Side-chain preferences of an antibody Fv against a DUF2285 protein

The surface covered by this antibody Fv comprises two helical segments, the loop between them and a short stretch near the N terminus of a DUF2285 domain-containing protein from Sphingomonadaceae.

Target sequence: MRTKLLHQAPTGSVVSYDRSHLSLYAALLDAEKAGLDWTDAARTLMGINPAAVGAEECWTSHLERARWIVRDGLGNAILAFGQRE

Starting Fv: VH: EVQLQESGPSLVKPSQTLSLTCSVTGDLIKKRLWSWIRKFPGNKLEYMGYISSSGRTYYHPSLKSRISITRDTSKNQHYLQLSSVTTEDTATYYCANTDKGYWGEGTLVTVSA VL: DIVLTQSPATLSVTPGDSVSLSCRASQSVKDWLHWYQQKSHESPRLLIKYATESMSGIPSRFSGSGSGTDFTLSINSVETEDFGMYFCQQGKDLPFTFGGGTKLEIK

Backbone model:
């Protein structure tokens, strides 16, 4: 089930939130590689106002979660999402 | 430690342009989004607008014809200009990054003939 | 614009009292409601973000509750350093808006 964007991404083991936000994580990693400014990424990819309280933290935590899934959670992510790097 | 300091004239005559500078130390302004907020007599707060890390701006609709927010990343400064001021623009002006809880000390600007 | 209405305008209390400050939004702001404290001659200080999340270093006697349109800031056992102005702010829609404030003052 697609759910609302959390103000901070989860930590620890892969959870259902991660499984429902795989495409967001992929988009954030692509935006990072392309050098997209975080305020533009937050607005266009995450649908949040970059001026809002907590907006940068929301963006940072989700990007860090995406990185972690690719680097450290790859085995669980492969099984859970059916995709590989 | 991140510090923000507003500076500029404390008295402005009606119809003139109010110009303020926000100087930031302890962080690079190009990496973050920075806002201007003012507090009127009677404790009413108004969000005026922002300049983003990519240089894009947002302005409160009621101010859009009179406001300009700019920056100089080499000086690590942001600027507020508000044209055609009236006595109703008398307020304490703050620069801020509300996400991190960074607020300047505020500067009182009085608009008086 | 989303209007935030704070009540009461003033709370006069003795240190040790517990109080609740109300903020009501003219339309749902979900949990994009934040609480600030501003003491005399100081900048606003963010206390609570997203209705319920305390900022680092905020005393545990402060707590926030609510969602949608009705929000409460609670101060359990007010201390002398708590006197000052309290504002709510919505961050859901631009322009972001603030409530009119509640003044917490010593009785």
């Amino acid at each position: 089930m697609r759910t609302k964007l959390l103000h901070q991404a989860p930590t620890g083991s892969v959870v259902s939130y991660d499984r429902s936000h795989l495409s967001l994580y992929a988009a954030l990693l692509d935006a990072e590689k392309a050098g997209l400014d975080w305020t533009d990424a937050a607005r266009t990819l995450m649908g949040i106002n970059p001026a809002a309280v907590g907006a940068e933290e929301c963006w940072t935590s989700h990007l860090e979660r995406a990185r972690w899934i690719v680097r450290d959670g790859l085995g669980n992510a492969i099984l859970a999402f059916g995709q590989r790097e | 430690e991140v510090q923000l300091q507003e500076s500029g004239p404390s008295l402005v005559k009606p119809s003139q342009t109010l110009s303020l500078t926000c100087s930031v130390t302890g962080d690079l302004i190009k990496k973050r989004l920075w806002s201007w907020i003012r507090k009127f007599p009677g404790n009413k707060l108004e969000y005026m607008g922002y300049i983003s890390s990519s240089g894009r701006t947002y302005y409160h609709p009621s101010l859009k014809s009179r406001i300009s927010i700019t920056r100089d990343t080499s000086k690590n400064q942001h600027y507020l200009q508000l044209s055609s001021v009236t006595t109703e623009d008398t307020a304490t002006y703050y620069c801020a990054n509300t996400d991190k809880g960074y607020w300047g000390e505020g500067t009182l600007v009085t608009v008086s003939a | 614009d989303i209007v935030l209405t704070q009540s009461p305008a003033t709370l006069s209390v003795t240190p040790g009292d517990s109080v609740s400050l109300s903020c009501r939004a003219s339309q749902s702001v979900k949990d994009w409601l934040h609480w600030y404290q501003q003491k005399s001659h100081e900048s606003p200080r963010l206390l609570i973000k997203y209705a319920t999340e305390s900022m680092s270093g905020i005393p545990s006697r402060f707590s926030g509750s609510g969602s949608g349109t009705d929000f409460t800031l609670s101060i359990n056992s007010v201390e002398t350093e708590d006197f000052g102005m309290y504002f709510c702010q919505q961050g859901k829609d631009l322009p972001f808006t603030f409530g009119g404030g509640t003044k917490l003052e010593i009785k």

HC and LC mark the binder's heavy and light chains, and residues without either label belong to the target. Numbering is sequential along each chain. All structures and effects on binding described here are computed, not measured.

The first round changes HC Ser52 to Tyr, HC Ser54 to Arg and LC Asp31 to Glu, and scores far below the starting Fv, which remains the working design. The two serines sit against Asp37, Thr39 and Asp40, while LC Asp31 hydrogen-bonds to His7. Bulky replacements may crowd the helix, but the variant cannot be placed reliably enough to tell.

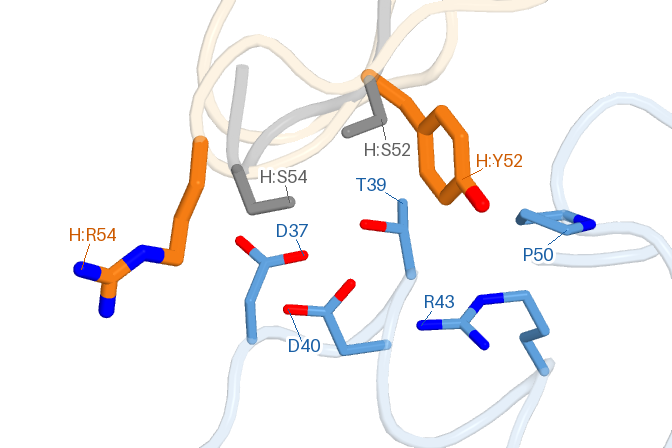
HC Ser54 to Arg and HC Ser52 to Tyr are overlaid on the earlier pose near Asp37, Thr39 and Asp40, with old side chains gray, new ones orange and target residues blue. In every panel, a dashed line is a polar contact in that particular model; only those that persist from model to model count as bonds in the text.

Changing HC Ser52 to Asn, HC Ser53 to Ala and HC Asp99 to Leu is expected to hurt. Alanine lacks the hydroxyl of HC Ser53, which bonds to Asp37 and Thr39, and a leucine side chain cannot bond to the backbone from Gly54 to Glu56. Those losses are plausible causes, although the new binding geometry is uncertain.

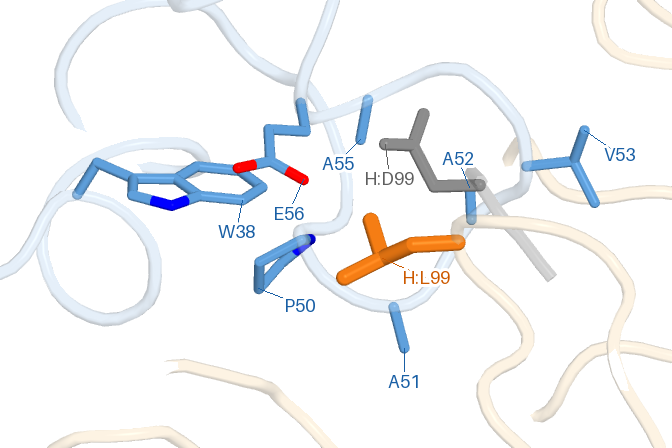
HC Asp99 to Leu is shown near Val53, Ala55 and Glu56.

HC Ser52 to Pro with LC His34 to Phe scores about level with the working design and is not kept. The new residues still rest on Thr39 and Val53, respectively. A salt bridge from LC Asp31 to Lys4 appears, perhaps offsetting lost hydrogen bonds to Trp38 and Asp40.

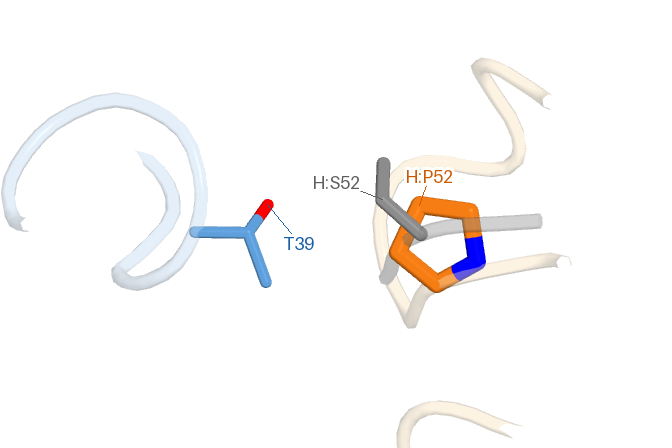
HC Ser52 to Pro is shown beside Thr39.

The next round combines HC Lys31 to Gln, HC Arg32 to Asn and HC Tyr50 to Ile, and is expected to hurt greatly. The original residues supply a backbone hydrogen bond to Trp38, a salt bridge to Glu56 and packing on Ala51. No dependable pose emerges, but losing positive charge beside an acidic surface may contribute.

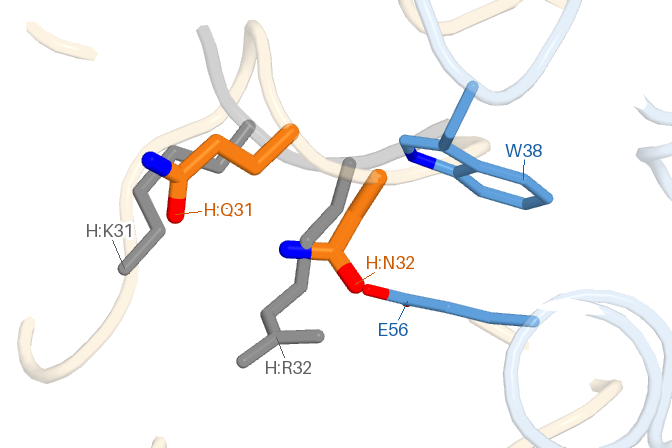
HC Arg32 to Asn and HC Lys31 to Gln are overlaid on the earlier pose beside Trp38 and Glu56.

Pairing HC Ser52 to Tyr with LC Lys49 to Arg scores far below the working design. The framework lysine lies against Val53 and pairs with Glu57; the variant's contacts are unresolved. Both designs with HC Tyr52 fare poorly, suggesting limited room beside Thr39, though neither isolates that edit.

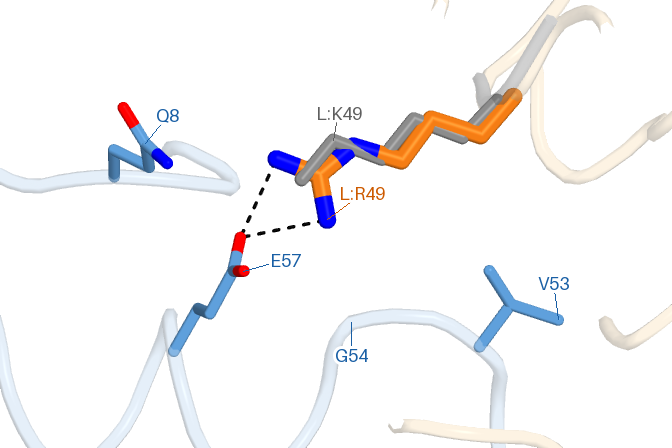
LC Lys49 to Arg is shown with Gln8, Val53, Gly54 and Glu57.

HC Leu33 to Val and HC Ser53 to Asn make little predicted difference and are set aside. Valine preserves the packing on Thr39, Pro50 and Ala51, while asparagine bonds to Asp37 but only rests against Thr39. Elsewhere, HC Lys100 gains a salt bridge to Glu56, and hydrogen bonds to Trp38 and Asn49 disappear.

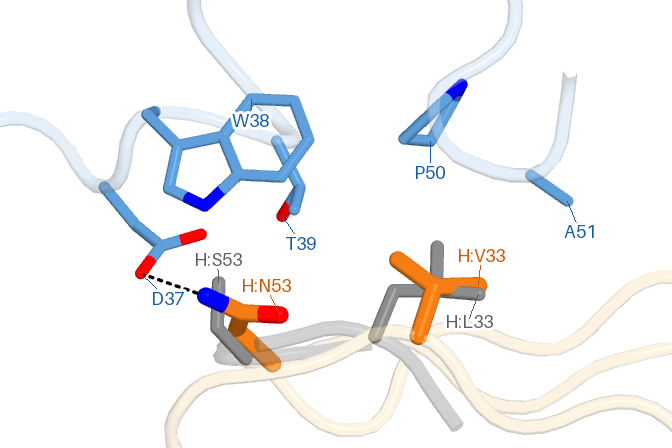
HC Leu33 to Val and HC Ser53 to Asn appear with Asp37, Thr39, Pro50 and Ala51.

HC Arg32 to Lys with LC Leu94 to Glu is expected to help, and both edits enter the working design. Lysine keeps the Glu56 salt bridge and adds packing. In CDR-L3, where leucine merely lay against Asn49, glutamate also hydrogen-bonds to it and pairs with Arg43, which gains a bond from HC Tyr50. Giving this basic residue an acidic partner is a plausible source of the gain.

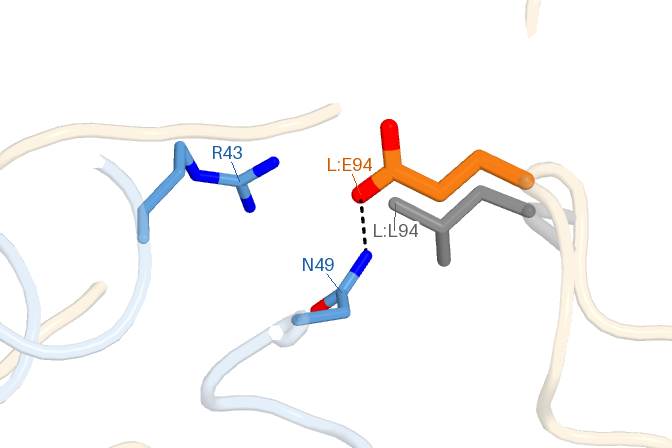
LC Leu94 to Glu is shown with Arg43 and Asn49.

Returning HC Lys32 to Arg while changing LC His34 to Val scores above the working design, and the pair is carried forward. The Glu56 salt bridge persists. Valine takes over the contact with Val53, LC Leu46 joins it, and LC Tyr50 bonds to the backbone at Gly54 but no longer at Val53. A more hydrophobic setting may suit Val53.

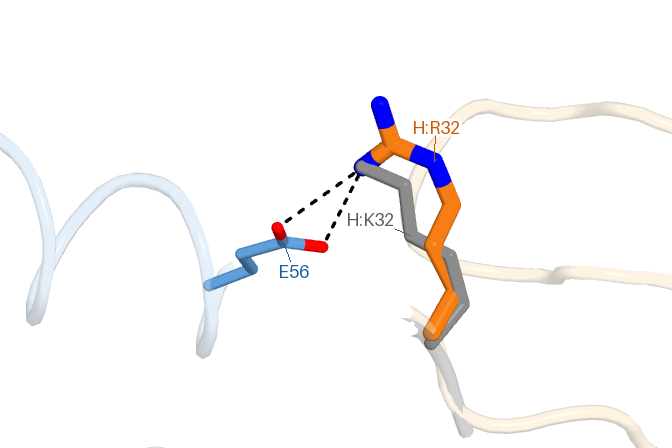
HC Lys32 to Arg is shown beside Glu56.

Together, HC Arg32 to Tyr, HC Lys100 to Thr and LC Tyr50 to His score far below the working design. HC Tyr32 touches Glu56 without pairing with its charge, and HC Thr100 loses the lysine's marginal contact there. LC His50 bonds to His7 but gives up Gly54. Either the lost charges or the looser hold on the loop could account for the drop.

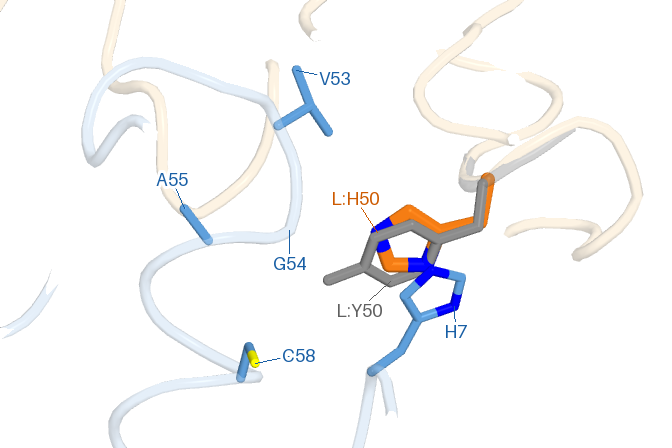
LC Tyr50 to His is shown near His7, Val53 and Gly54.

A round of HC Ser52 to Asn and LC Asp31 to Gln is expected to hurt. Asparagine adds hydrogen bonds to Thr39 and Asp40, whereas glutamine lets go of His7. HC Lys31 also loses Trp38, and LC Leu46 loses Val53. New hydrogen bonds at one site thus need not improve the interface as a whole.

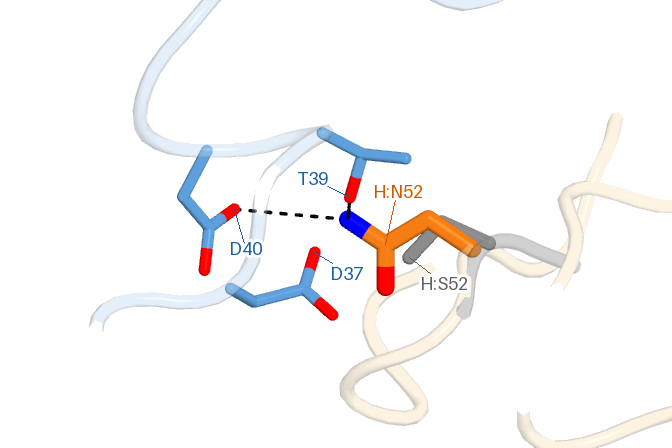
HC Ser52 to Asn is shown with Asp37, Thr39 and Asp40.

HC Asp99 to Ser and LC Phe96 to Leu are expected to help and are adopted. In CDR-H3, aspartate bonded to the Gly54 and Ala55 backbone but held a negative charge near Glu56. Serine bonds to the backbone of Gly54 and Glu56, plausibly relieving repulsion while staying anchored. Leucine keeps Ala51 but drops the ring's contacts with Asn49 and Ala52; its share of the outcome is unknown.

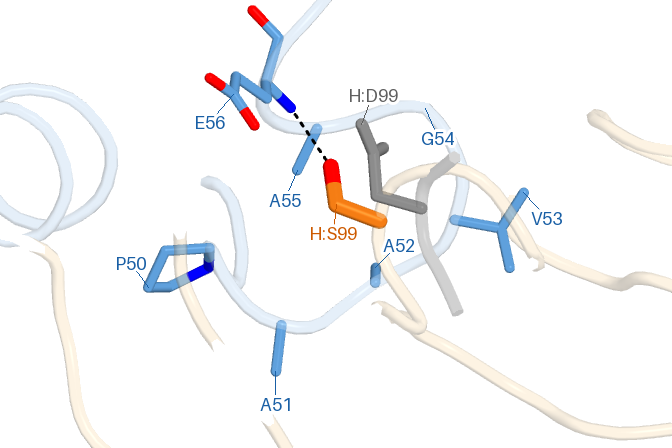
HC Asp99 to Ser is shown along the stretch from Pro50 to Glu56.

With HC Ser99 to Lys, LC Val34 to Phe and LC Gly91 to His, the Fv scores far below the working design. Lysine forfeits the serine's backbone bonds and only grazes Val53, making no salt bridge to Glu56. Phenylalanine still meets Val53 and histidine bonds to the Ala52 backbone, but HC Thr98 loses its bond to Ala51. Three larger residues may overfill the space around the loop.

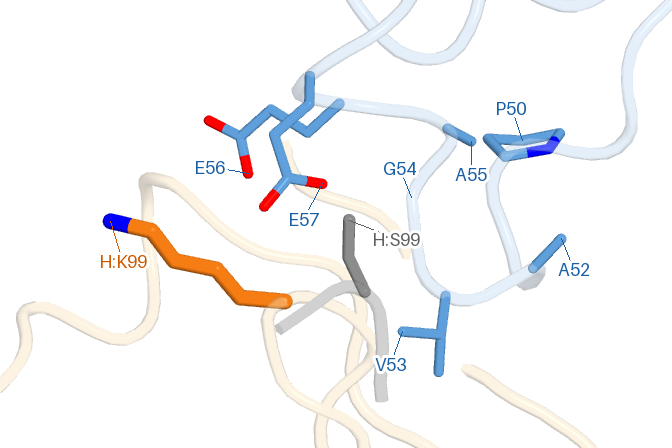
HC Ser99 to Lys is shown near Val53, Gly54 and Glu56.

HC Ser99 to His, LC Glu53 to Trp and LC Asp93 to Tyr leave the prediction essentially unchanged and are not retained. Histidine trades backbone bonds for packing on Glu56, tryptophan brushes His7 and Gln8, and the tyrosine's backbone bonds to Asn49. These gains and losses may cancel.

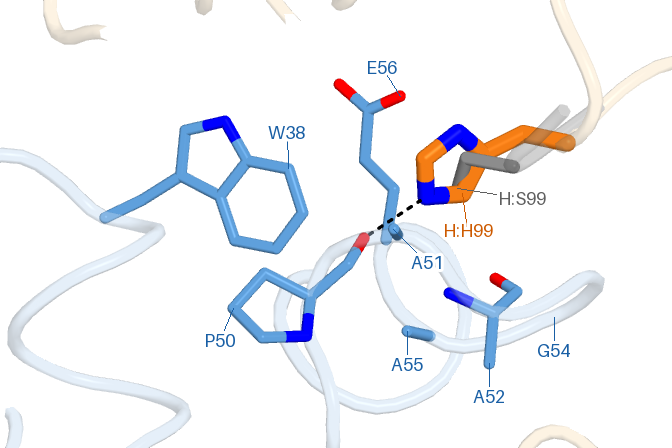
HC Ser99 to His is shown near Gly54, Ala55 and Glu56.

The combination of HC Ile29 to Val, HC Arg32 to Lys and LC Asp31 to Ser scores above the working design and replaces it. HC position 29 makes no lasting target contact either way, lysine preserves the Glu56 interactions, and serine loses most contact with His7. HC Ser54 regains its bond to Asp40 and LC Trp32 reaches Gly54, while HC Ser99 loses its bond to Glu56. The contacts do not clearly explain the gain.

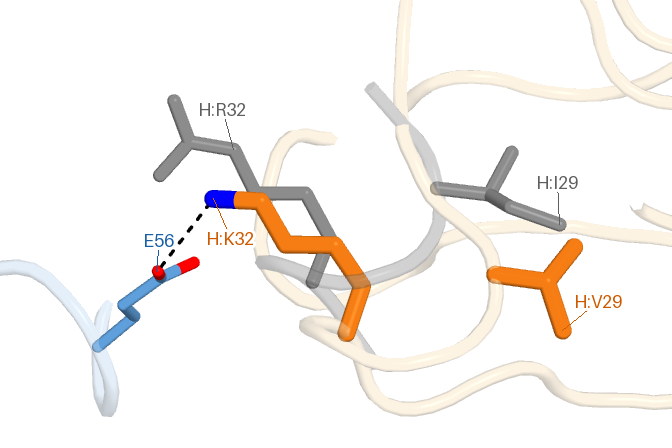
HC Arg32 to Lys and HC Ile29 to Val are shown with Glu56.

Changing LC Trp32 to Phe and LC Gly91 to Asn is expected to hurt. Tryptophan spans His7, Ile48, Ala52, Gly54 and Ala55, whereas phenylalanine holds none of them steadily. Asparagine settles against Ala52, but neighbouring packing on Asn49 and Ala51 is lost. The smaller ring probably cannot bridge the same surface.

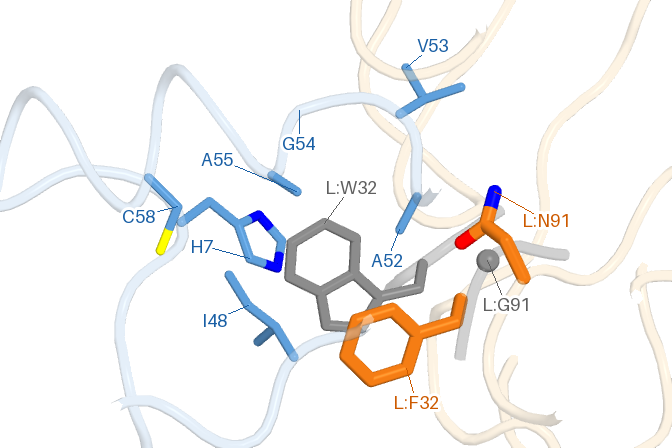
LC Trp32 to Phe and LC Gly91 to Asn appear with His7, Ile48, Ala52, Gly54 and Ala55.

The best design comes from the fourteenth round and scores far above the start, with a confidently modelled interface. It carries HC Val29, HC Lys32, HC Ser99, LC Ser31, LC Val34, LC Glu94 and LC Leu96.

Final Fv: VH: EVQLQESGPSLVKPSQTLSLTCSVTGDLVKKKLWSWIRKFPGNKLEYMGYISSSGRTYYHPSLKSRISITRDTSKNQHYLQLSSVTTEDTATYYCANTSKGYWGEGTLVTVSA VL: DIVLTQSPATLSVTPGDSVSLSCRASQSVKSWLVWYQQKSHESPRLLIKYATESMSGIPSRFSGSGSGTDFTLSINSVETEDFGMYFCQQGKDEPLTFGGGTKLEIK

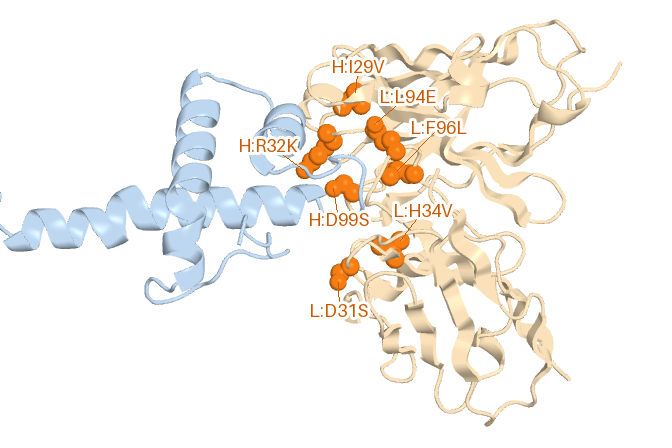
The final complex shows the target in pale blue and the binder in pale orange, with side chains that differ from the start as orange spheres.

Although no edit is tested alone, the predictions favor a binder that surrounds the loop from Ile48 to Gly54 with hydrophobic groups: broad rings at LC Trp32 and LC Tyr50, and aliphatic side chains at HC Leu33, LC Val34, LC Leu46 and LC Leu96. Small polar residues suit the loop's backbone, at HC Thr98 and HC Ser99, and the patch of Asp37, Thr39 and Asp40, at HC positions 52 to 54.

The predictions also favor matched charges, with lysine or arginine at HC position 32 for Glu56, LC Lys49 for Glu57, HC Arg56 for Asp40 and LC Glu94 for Arg43. They argue against tyrosine at HC position 52, neutralizing HC position 32, either charge at HC position 99, and shrinking the rings of LC Trp32 and LC Tyr50.